The target is the halobacterial output domain-containing protein from Halogeometricum.

Target sequence: MVTSANSSSVTADADEAISLAVVEAVSVAADTPVLELPPLYDAIDPDVLDELFAGRQAAERITFRYAGHLVTVHGDRTIEILDVDEAQTCRST

Starting nanobody, numbered sequentially along the chain: QLQLVESGGGLVQAGGSMRLSCAASRNIRNTAVGWHRQAPGKQRELVAKILLRYPDYADSVKGRFTISRDNTKNTVYLQMNSLKVEDTAVYYCAAGRDPSIYDYWGQGTQVTVSS

Predicted complex (target, then binder):
Amino acid sequence: MVTSANSSSVTADADEAISLAVVEAVSVAADTPVLELPPLYDAIDPDVLDELFAGRQAAERITFRYAGHLVTVHGDRTIEILDVDEAQTCRST
Amino acid sequence: QLQLVESGGGLVQAGGSMRLSCAASRNIRNTAVGWHRQAPGKQRELVAKILLRYPDYADSVKGRFTISRDNTKNTVYLQMNSLKVEDTAVYYCAAGRDPSIYDYWGQGTQVTVSS
Repeated sequence: MVTSANSSSVTADADEAISLAVVEAVSVAADTPVLELPPLYDAIDPDVLDELFAGRQAAERITFRYAGHLVTVHGDRTIEILDVDEAQTCRST
Repeated sequence: QLQLVESGGGLVQAGGSMRLSCAASRNIRNTAVGWHRQAPGKQRELVAKILLRYPDYADSVKGRFTISRDNTKNTVYLQMNSLKVEDTAVYYCAAGRDPSIYDYWGQGTQVTVSS
């Protein structure tokens, strides 16, 4: 199968809140100011997300949709952002 | 139990500069912090926000205002340059765990820009 993905990837430091890192990563990947992004809470509970990755045995990974992107957070605190809406901005006059 | 205290407001002439400070009662390294403002009779609007390291600004202040954070002093600043009469408002410092929701607010500091 073809595995070609243009994705952004950042890793949050152990003392950084995953929820904040996700929002900043999406802002950069979407070239969209944080002020213009929808609330993270509408996509996933930020407190739960932070707890799942708080330096203990973190979840293996969690994937959710936020701000037109597929966000995957891994147990090593790596955040992958995939633009699932790019086709909508392609085309037309 | 986070307390926020704004300071630095006052009267300034158009074209002038002013620096607001927001002192926090505890560490705010992993806390979304923003400056909001509310002019008389208008809805409160977000002016500037900082999460971990990259600030964002409302279009109306972009290029004129700078938000920064000094974690060793638990303080967030708003440097306001090229002030306009339209910038007249009460400015509030706000903080929260959710990047889009602010649970803690200061009491506000008045900024008045005269022509």

Everything said here about binding, structures and outcomes alike, comes from computer prediction rather than measurement.

## Candidate 1: L52V

Q: In the binder's CDR2, L52 rests against target E16, L20, A21 and E24, and its backbone hydrogen bonds to E24. What does the shorter side chain of L52V do?

A: The modelled interface improves, and this becomes the baseline. V52 keeps all those contacts. Binder R53 gains a hydrogen bond to the target T11 backbone, while R29 and N30 lose their bonds to target D15. Valine may let the loop settle more comfortably against the helix.

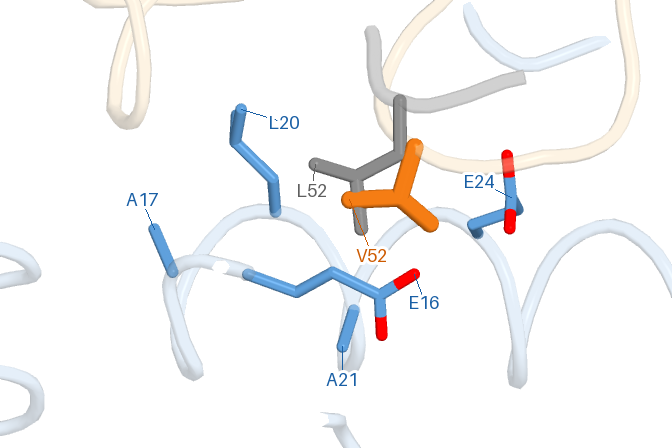
L52V beside target E16, L20, A21 and E24, with the old side chain gray, the new one orange and target residues blue. Throughout, dashed lines are the polar contacts of just the one model drawn; a bond that most other predictions lack is treated as absent in the text.

## Candidate 2: Y54H

Q: Y54 in CDR2 lies against target E24 and V28, with a backbone hydrogen bond to E24. How does the smaller, more polar ring of Y54H fare?

A: The modelled interface holds about level, and the baseline keeps tyrosine. Histidine adds a hydrogen bond to target E24 but gives up V28, so gain and loss may cancel.

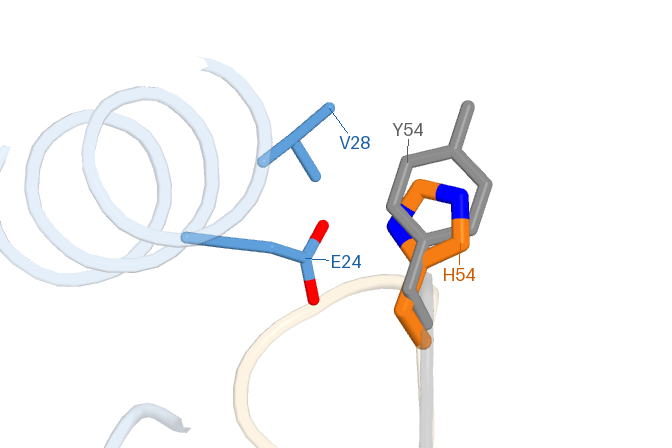
Y54H beside target E24 and V28.

## Candidate 3: P99G

Q: P99 in CDR3 touches target V23. What happens when P99G removes its ring?

A: The change is expected to hurt, so proline stays. Glycine only grazes target V34 and L35, and binder R97 loses its hydrogen bonds to target S19 and the P46 backbone. Proline's stiffness probably helps position its neighbours.

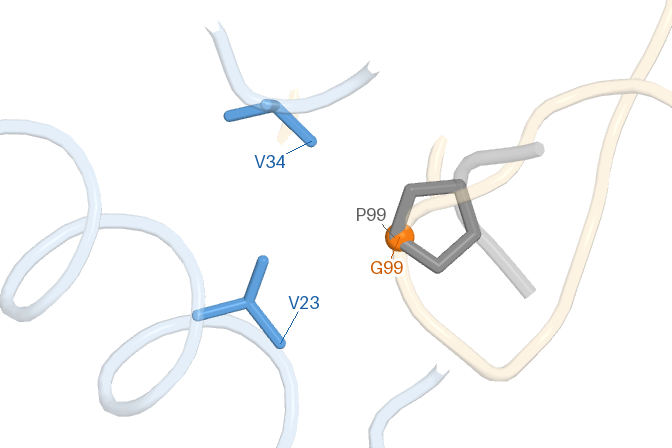
P99G with target V23 and V34.

## Candidate 4: N30F, V52L, S100G

Q: Binder N30 in CDR1 brushes target A17, L20, D47 and D50; V52 sits against target E16, L20, A21 and E24; and S100 in CDR3 skims target L35 and P39. What comes of combining N30F, V52L and S100G?

A: The modelled interface deteriorates sharply, and all three are dropped. No reliable binding arrangement emerges. The starting design accommodates leucine at 52, which casts suspicion on the bulky phenylalanine or the flexible glycine, but this candidate cannot separate them.

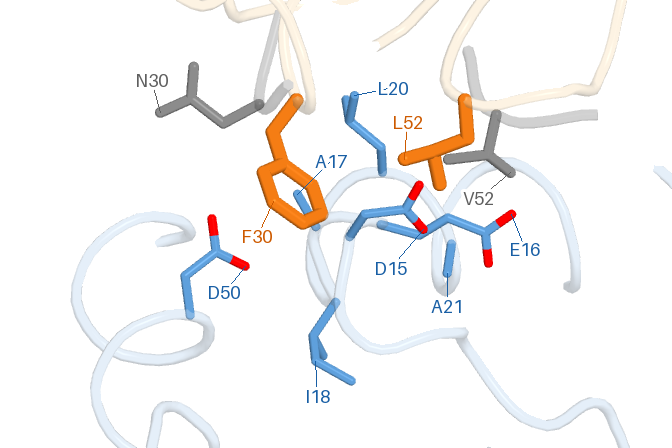
V52L and N30F overlaid on the earlier design's pose, near target E16, A17, L20, A21 and D50.

## Candidate 5: L51E, R53S, Y54F

Q: In CDR2, L51 contacts target L20, V23, E24 and V34. Binder R53 forms salt bridges with target D13 and E16 and hydrogen bonds with T11 and E24, while binder Y54 meets target E24 and V28. How do L51E, R53S and Y54F do together?

A: They are expected to hurt badly, and the baseline stands. The binder can no longer be placed with confidence. Putting a carboxylate on a greasy patch and removing a positive charge beside acidic residues are both plausible causes.

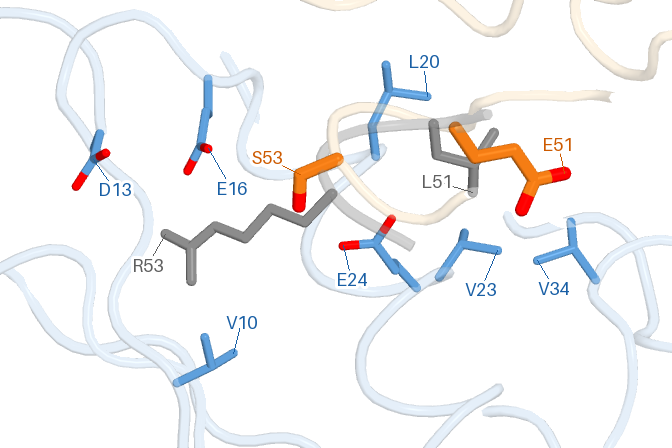
L51E and R53S overlaid on the earlier design's pose, near target D13, E16, L20, V23, E24 and V34.

## Candidate 6: D98M

Q: D98 in CDR3 leans on target P39 and Y41. What if D98M trades its charge for a flexible hydrophobic chain?

A: The modelled interface deteriorates, and methionine is set aside. It contacts target L20 and V34 instead, and binder P99 picks up target P39, but binder R97 loses its hold on target S19 and P46. The new packing apparently fails to repay the losses.

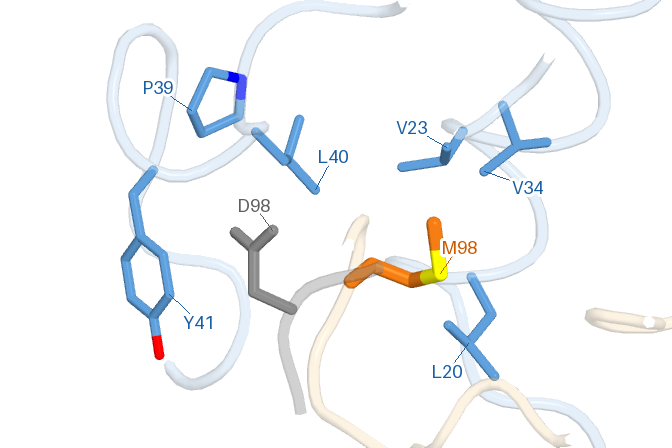
D98M among target L20, V23, V34, P39 and Y41.

## Candidate 7: D98Y

Q: Take the same D98, still against target P39 and Y41. What about an aromatic ring, D98Y?

A: This change is expected to help, and it joins the baseline. Y98 lies against target V23 and V34 and hydrogen bonds to the V34 backbone. Binder I101 reaches target L35, and framework N71 bonds to the target D15 backbone. Binder R97 loses the same hydrogen bonds as with methionine, so tyrosine's combination of a broad ring and a polar anchor may be what makes the trade worthwhile.

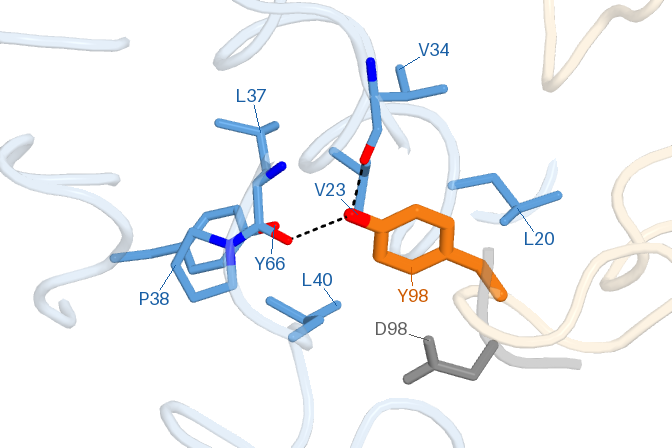
D98Y among target L20, V23, V34, L37 and L40.

## Candidate 8: Y98R

Q: Binder Y98 now covers target V23 and V34 and bonds to the V34 backbone. On this acidic target, what does the positive charge of Y98R bring?

A: The modelled interface deteriorates, so tyrosine remains. The binder shifts, with R98 forming a salt bridge to target D47 and R29 pairing with target D13, D15 and E16. However, binder L51 leaves target L20, and binder N71 loses its bond to D15. Extra charge pairs seem a poor substitute for the fit tyrosine provides.

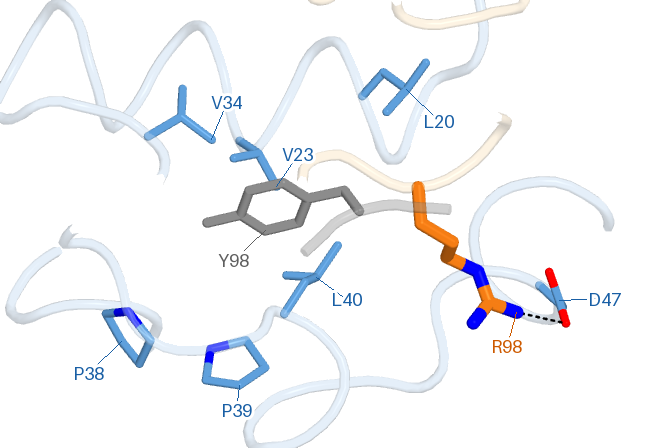
Y98R with target L20, V23, V34 and D47.

## Candidate 9: S100G

Q: In this baseline, S100 in CDR3 has no consistent contact with the target. What does S100G do alone?

A: It is expected to hurt greatly and is not kept. No dependable pose is found. Direct contacts do not explain this, though glycine may leave this version of the loop too loose.

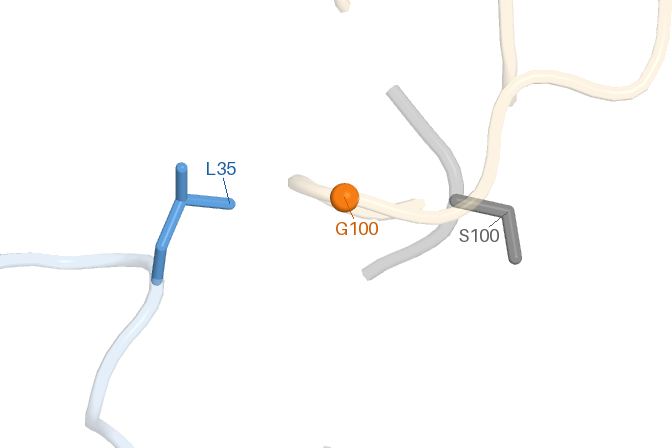
S100G near target L35.

## Candidate 10: T31W

Q: T31 in CDR1 only just reaches target L20. What follows when T31W puts a large ring there?

A: The modelled interface deteriorates severely, and tryptophan is discarded. The prediction settles on no convincing complex. Perhaps the ring needs more room than exists here, since a light contact need not mean an empty pocket.

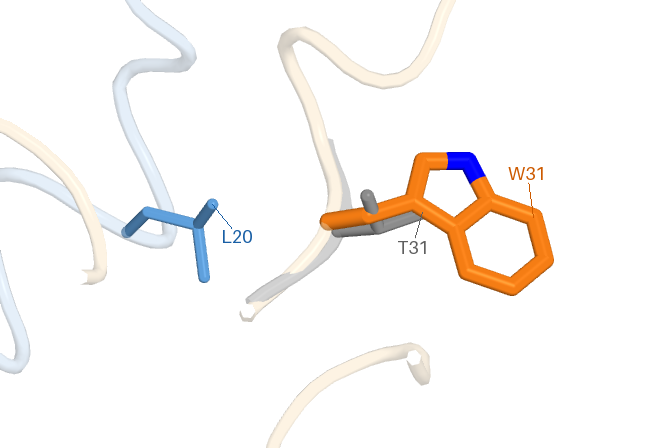
T31W near target L20.

## Candidate 11: R53L

Q: R53 in CDR2 pairs with target D13 and E16, hydrogen bonds to the T11 backbone, and bonds to E24 through its own backbone. How does the hydrophobic R53L compare?

A: Leucine is expected to hurt a great deal, and arginine stays. The binder's placement becomes uncertain. Leucine can supply neither salt bridges nor side-chain hydrogen bonds, which suggests that these anchor the loop.

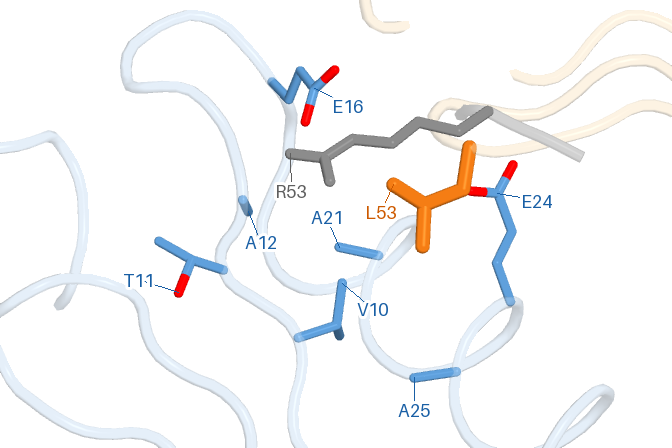
R53L with target T11, E16, A21 and E24.

## Candidate 12: R53E

Q: R53E keeps a long, charged side chain where binder R53 meets target T11, D13, E16 and E24, but reverses the sign. What is the result?

A: The modelled interface deteriorates steeply, leaving the baseline as it is. Again there is no trustworthy pose. Glutamate probably repels the nearby acids, although the leucine result suggests that losing arginine's interactions is damaging enough.

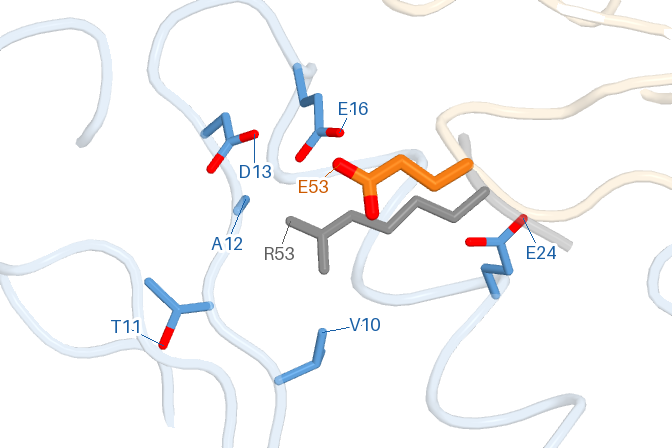
R53E overlaid on the earlier design's pose, near target T11, D13, E16 and E24.

## Candidate 13: A32G, L51R, Y98G

Q: A32 in CDR1 grazes target L20, binder L51 rests on target L20, V23 and V34, and binder Y98 shares those two valines. What do A32G, L51R and Y98G do together?

A: The set is expected to hurt heavily, and none is kept. The binder finds no well-defined position. Two side chains vanish and a charge arrives at one hydrophobic patch, a likely explanation, though each change's share is unknown.

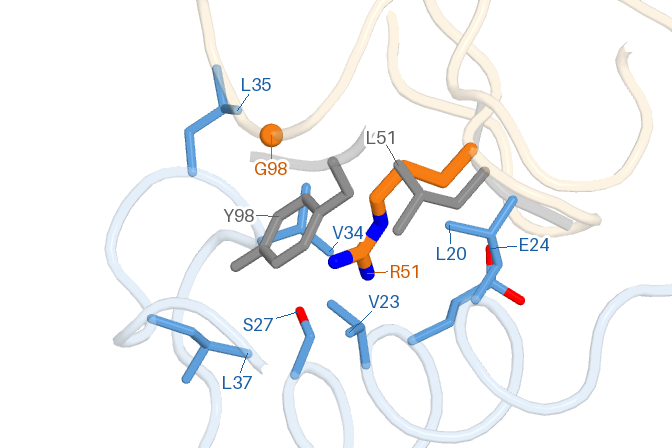
Y98G and L51R overlaid on the earlier design's pose, near target L20, V23, E24 and V34.

## Candidate 14: T31K, A32I, S100G

Q: Binder T31 and A32 both lightly touch target L20, and binder S100 has no regular partner. Where do T31K, A32I and S100G lead?

A: The modelled interface improves, and all three enter the baseline. I32 packs against target L20, while K31 merely brushes it and G100 skims target L35. Binder L51 exchanges target L20 for E24, R97 regains target S19, and framework T72 meets target D15; binder K49 and Y98 lose target L35 and V23, respectively. Isoleucine may fill space that alanine leaves open, but no change can be credited alone. Since S100G fares so poorly by itself, its effect appears to depend on its company.

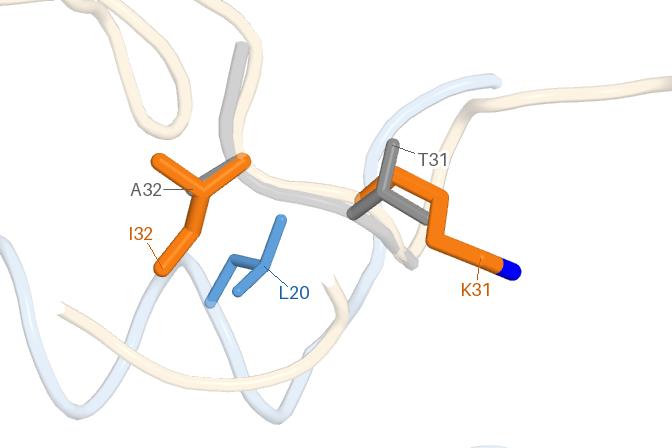
A32I and T31K beside target L20.

## Candidate 15: R29I

Q: R29 in CDR1 lies against target D15. What does the uncharged, branched R29I do?

A: The modelled interface is about as good as before, and the baseline retains arginine. Isoleucine touches target D15, E16 and A17 without a clear benefit, suggesting that neither charge nor extra packing is decisive here.

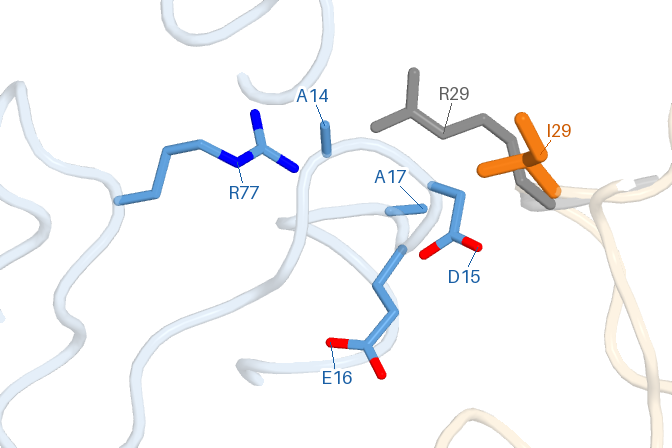
R29I with target D15, E16, A17 and R77.

## Candidate 16: N30M

Q: Binder N30 makes only glancing contact with target A17, L20, D47 and D50. How does the longer, nonpolar N30M fare?

A: The change is expected to hurt and is dropped. Methionine presses against target A17 and D50, while binder T72 loses target D15. The longer chain may nudge this edge of the binder out of place.

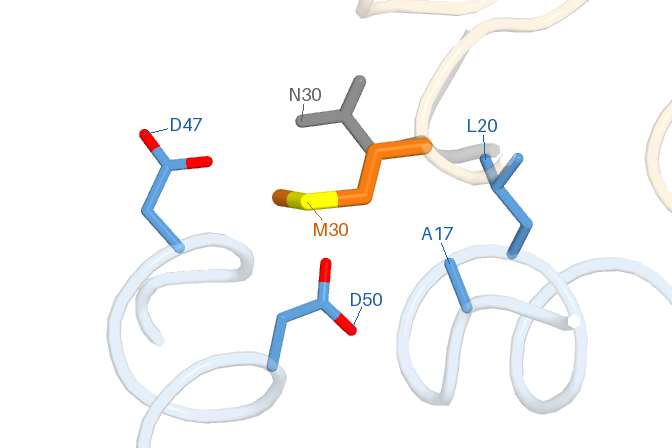
N30M among target A17, L20, D47 and D50.

## Candidate 17: G100M

Q: G100 in CDR3 just skims target L35. What happens when G100M offers a hydrophobic side chain?

A: The modelled interface deteriorates, so glycine stays. Methionine finds no lasting partner on the target. The contacts say little about why, but added bulk may disturb the loop's shape.

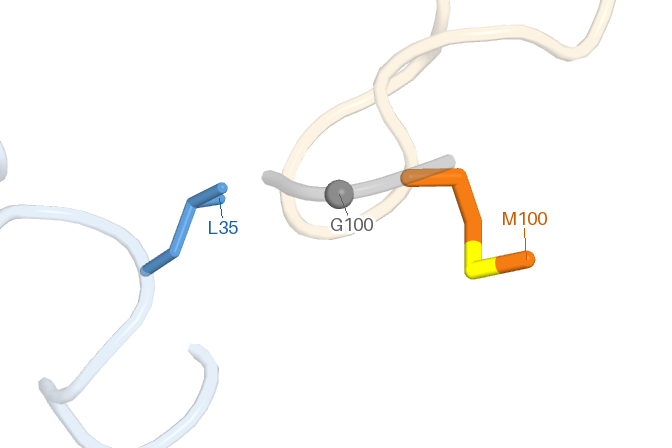
G100M near target L35.

## Candidate 18: N30Q

Q: N30Q keeps the amide of binder N30, at the fringe of target A17, L20, D47 and D50, and adds one carbon. What is the effect?

A: It is expected to hurt substantially, and asparagine remains. Glutamine packs only against target A17. That hardly explains so large a loss, but together with methionine it suggests that this position needs a short side chain.

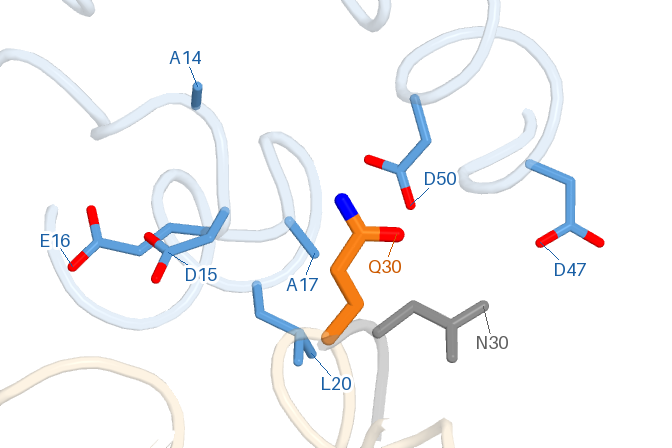
N30Q among target A17, L20, D47 and D50.

## Candidate 19: L51F

Q: L51 in CDR2 now sits against target V23, E24 and V34. How does the aromatic L51F compare?

A: The modelled interface deteriorates drastically, and leucine is retained. No credible docked arrangement appears. The rigid, wider ring probably fits poorly between the two proteins, so hydrophobicity alone seems insufficient.

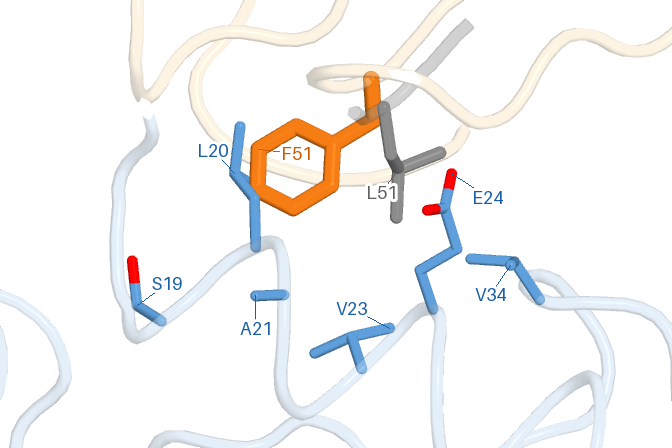
L51F overlaid on the earlier design's pose, near target L20, V23, E24 and V34.

## What the predictions favor

The best design is candidate 14, which carries T31K, A32I, L52V, D98Y and S100G. Its interface is confidently modelled and improves greatly on the start.

Final sequence: QLQLVESGGGLVQAGGSMRLSCAASRNIRNKIVGWHRQAPGKQRELVAKILVRYPDYADSVKGRFTISRDNTKNTVYLQMNSLKVEDTAVYYCAAGRYPGIYDYWGQGTQVTVSS

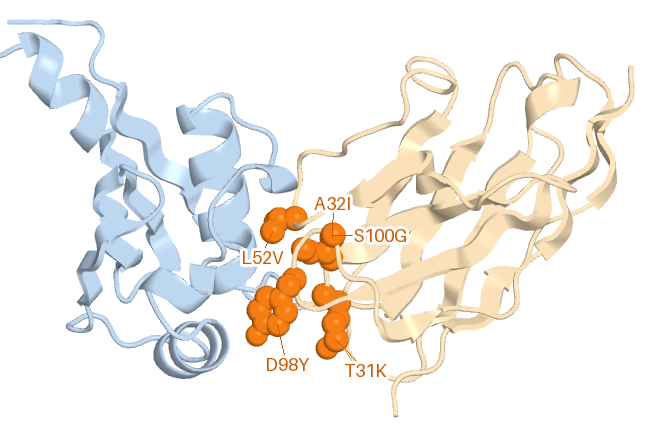
The whole final complex, with the target pale blue, the binder pale orange and side chains that differ from the start as orange spheres.

The predictions favor well-fitted hydrophobic side chains over the target's helical patch of L20, A21, V23 and V34. In the binder, that means leucine at 51, valine at 52 and proline at 99, with isoleucine at 32 supported only alongside K31 and G100. Tyrosine is the best residue tried at 98, although its partner varies and ends up being target Y41.

Around that patch, they favor positive charges and hydrogen bonds facing the target's acids. Binder R53 pairs with target E16, and binder R97 with target D47 and D50. The backbone of binder residues 52 to 54 holds target E24, while framework N71 and T72 meet target D15.

Binder positions 29 and 54 tolerate the single changes tried. The predictions argue against replacing R53, lengthening N30, placing large rings at 31 or 51, using methionine at 98 or 100, introducing G100 alone, or trading Y98 for a charge, even one that makes a salt bridge.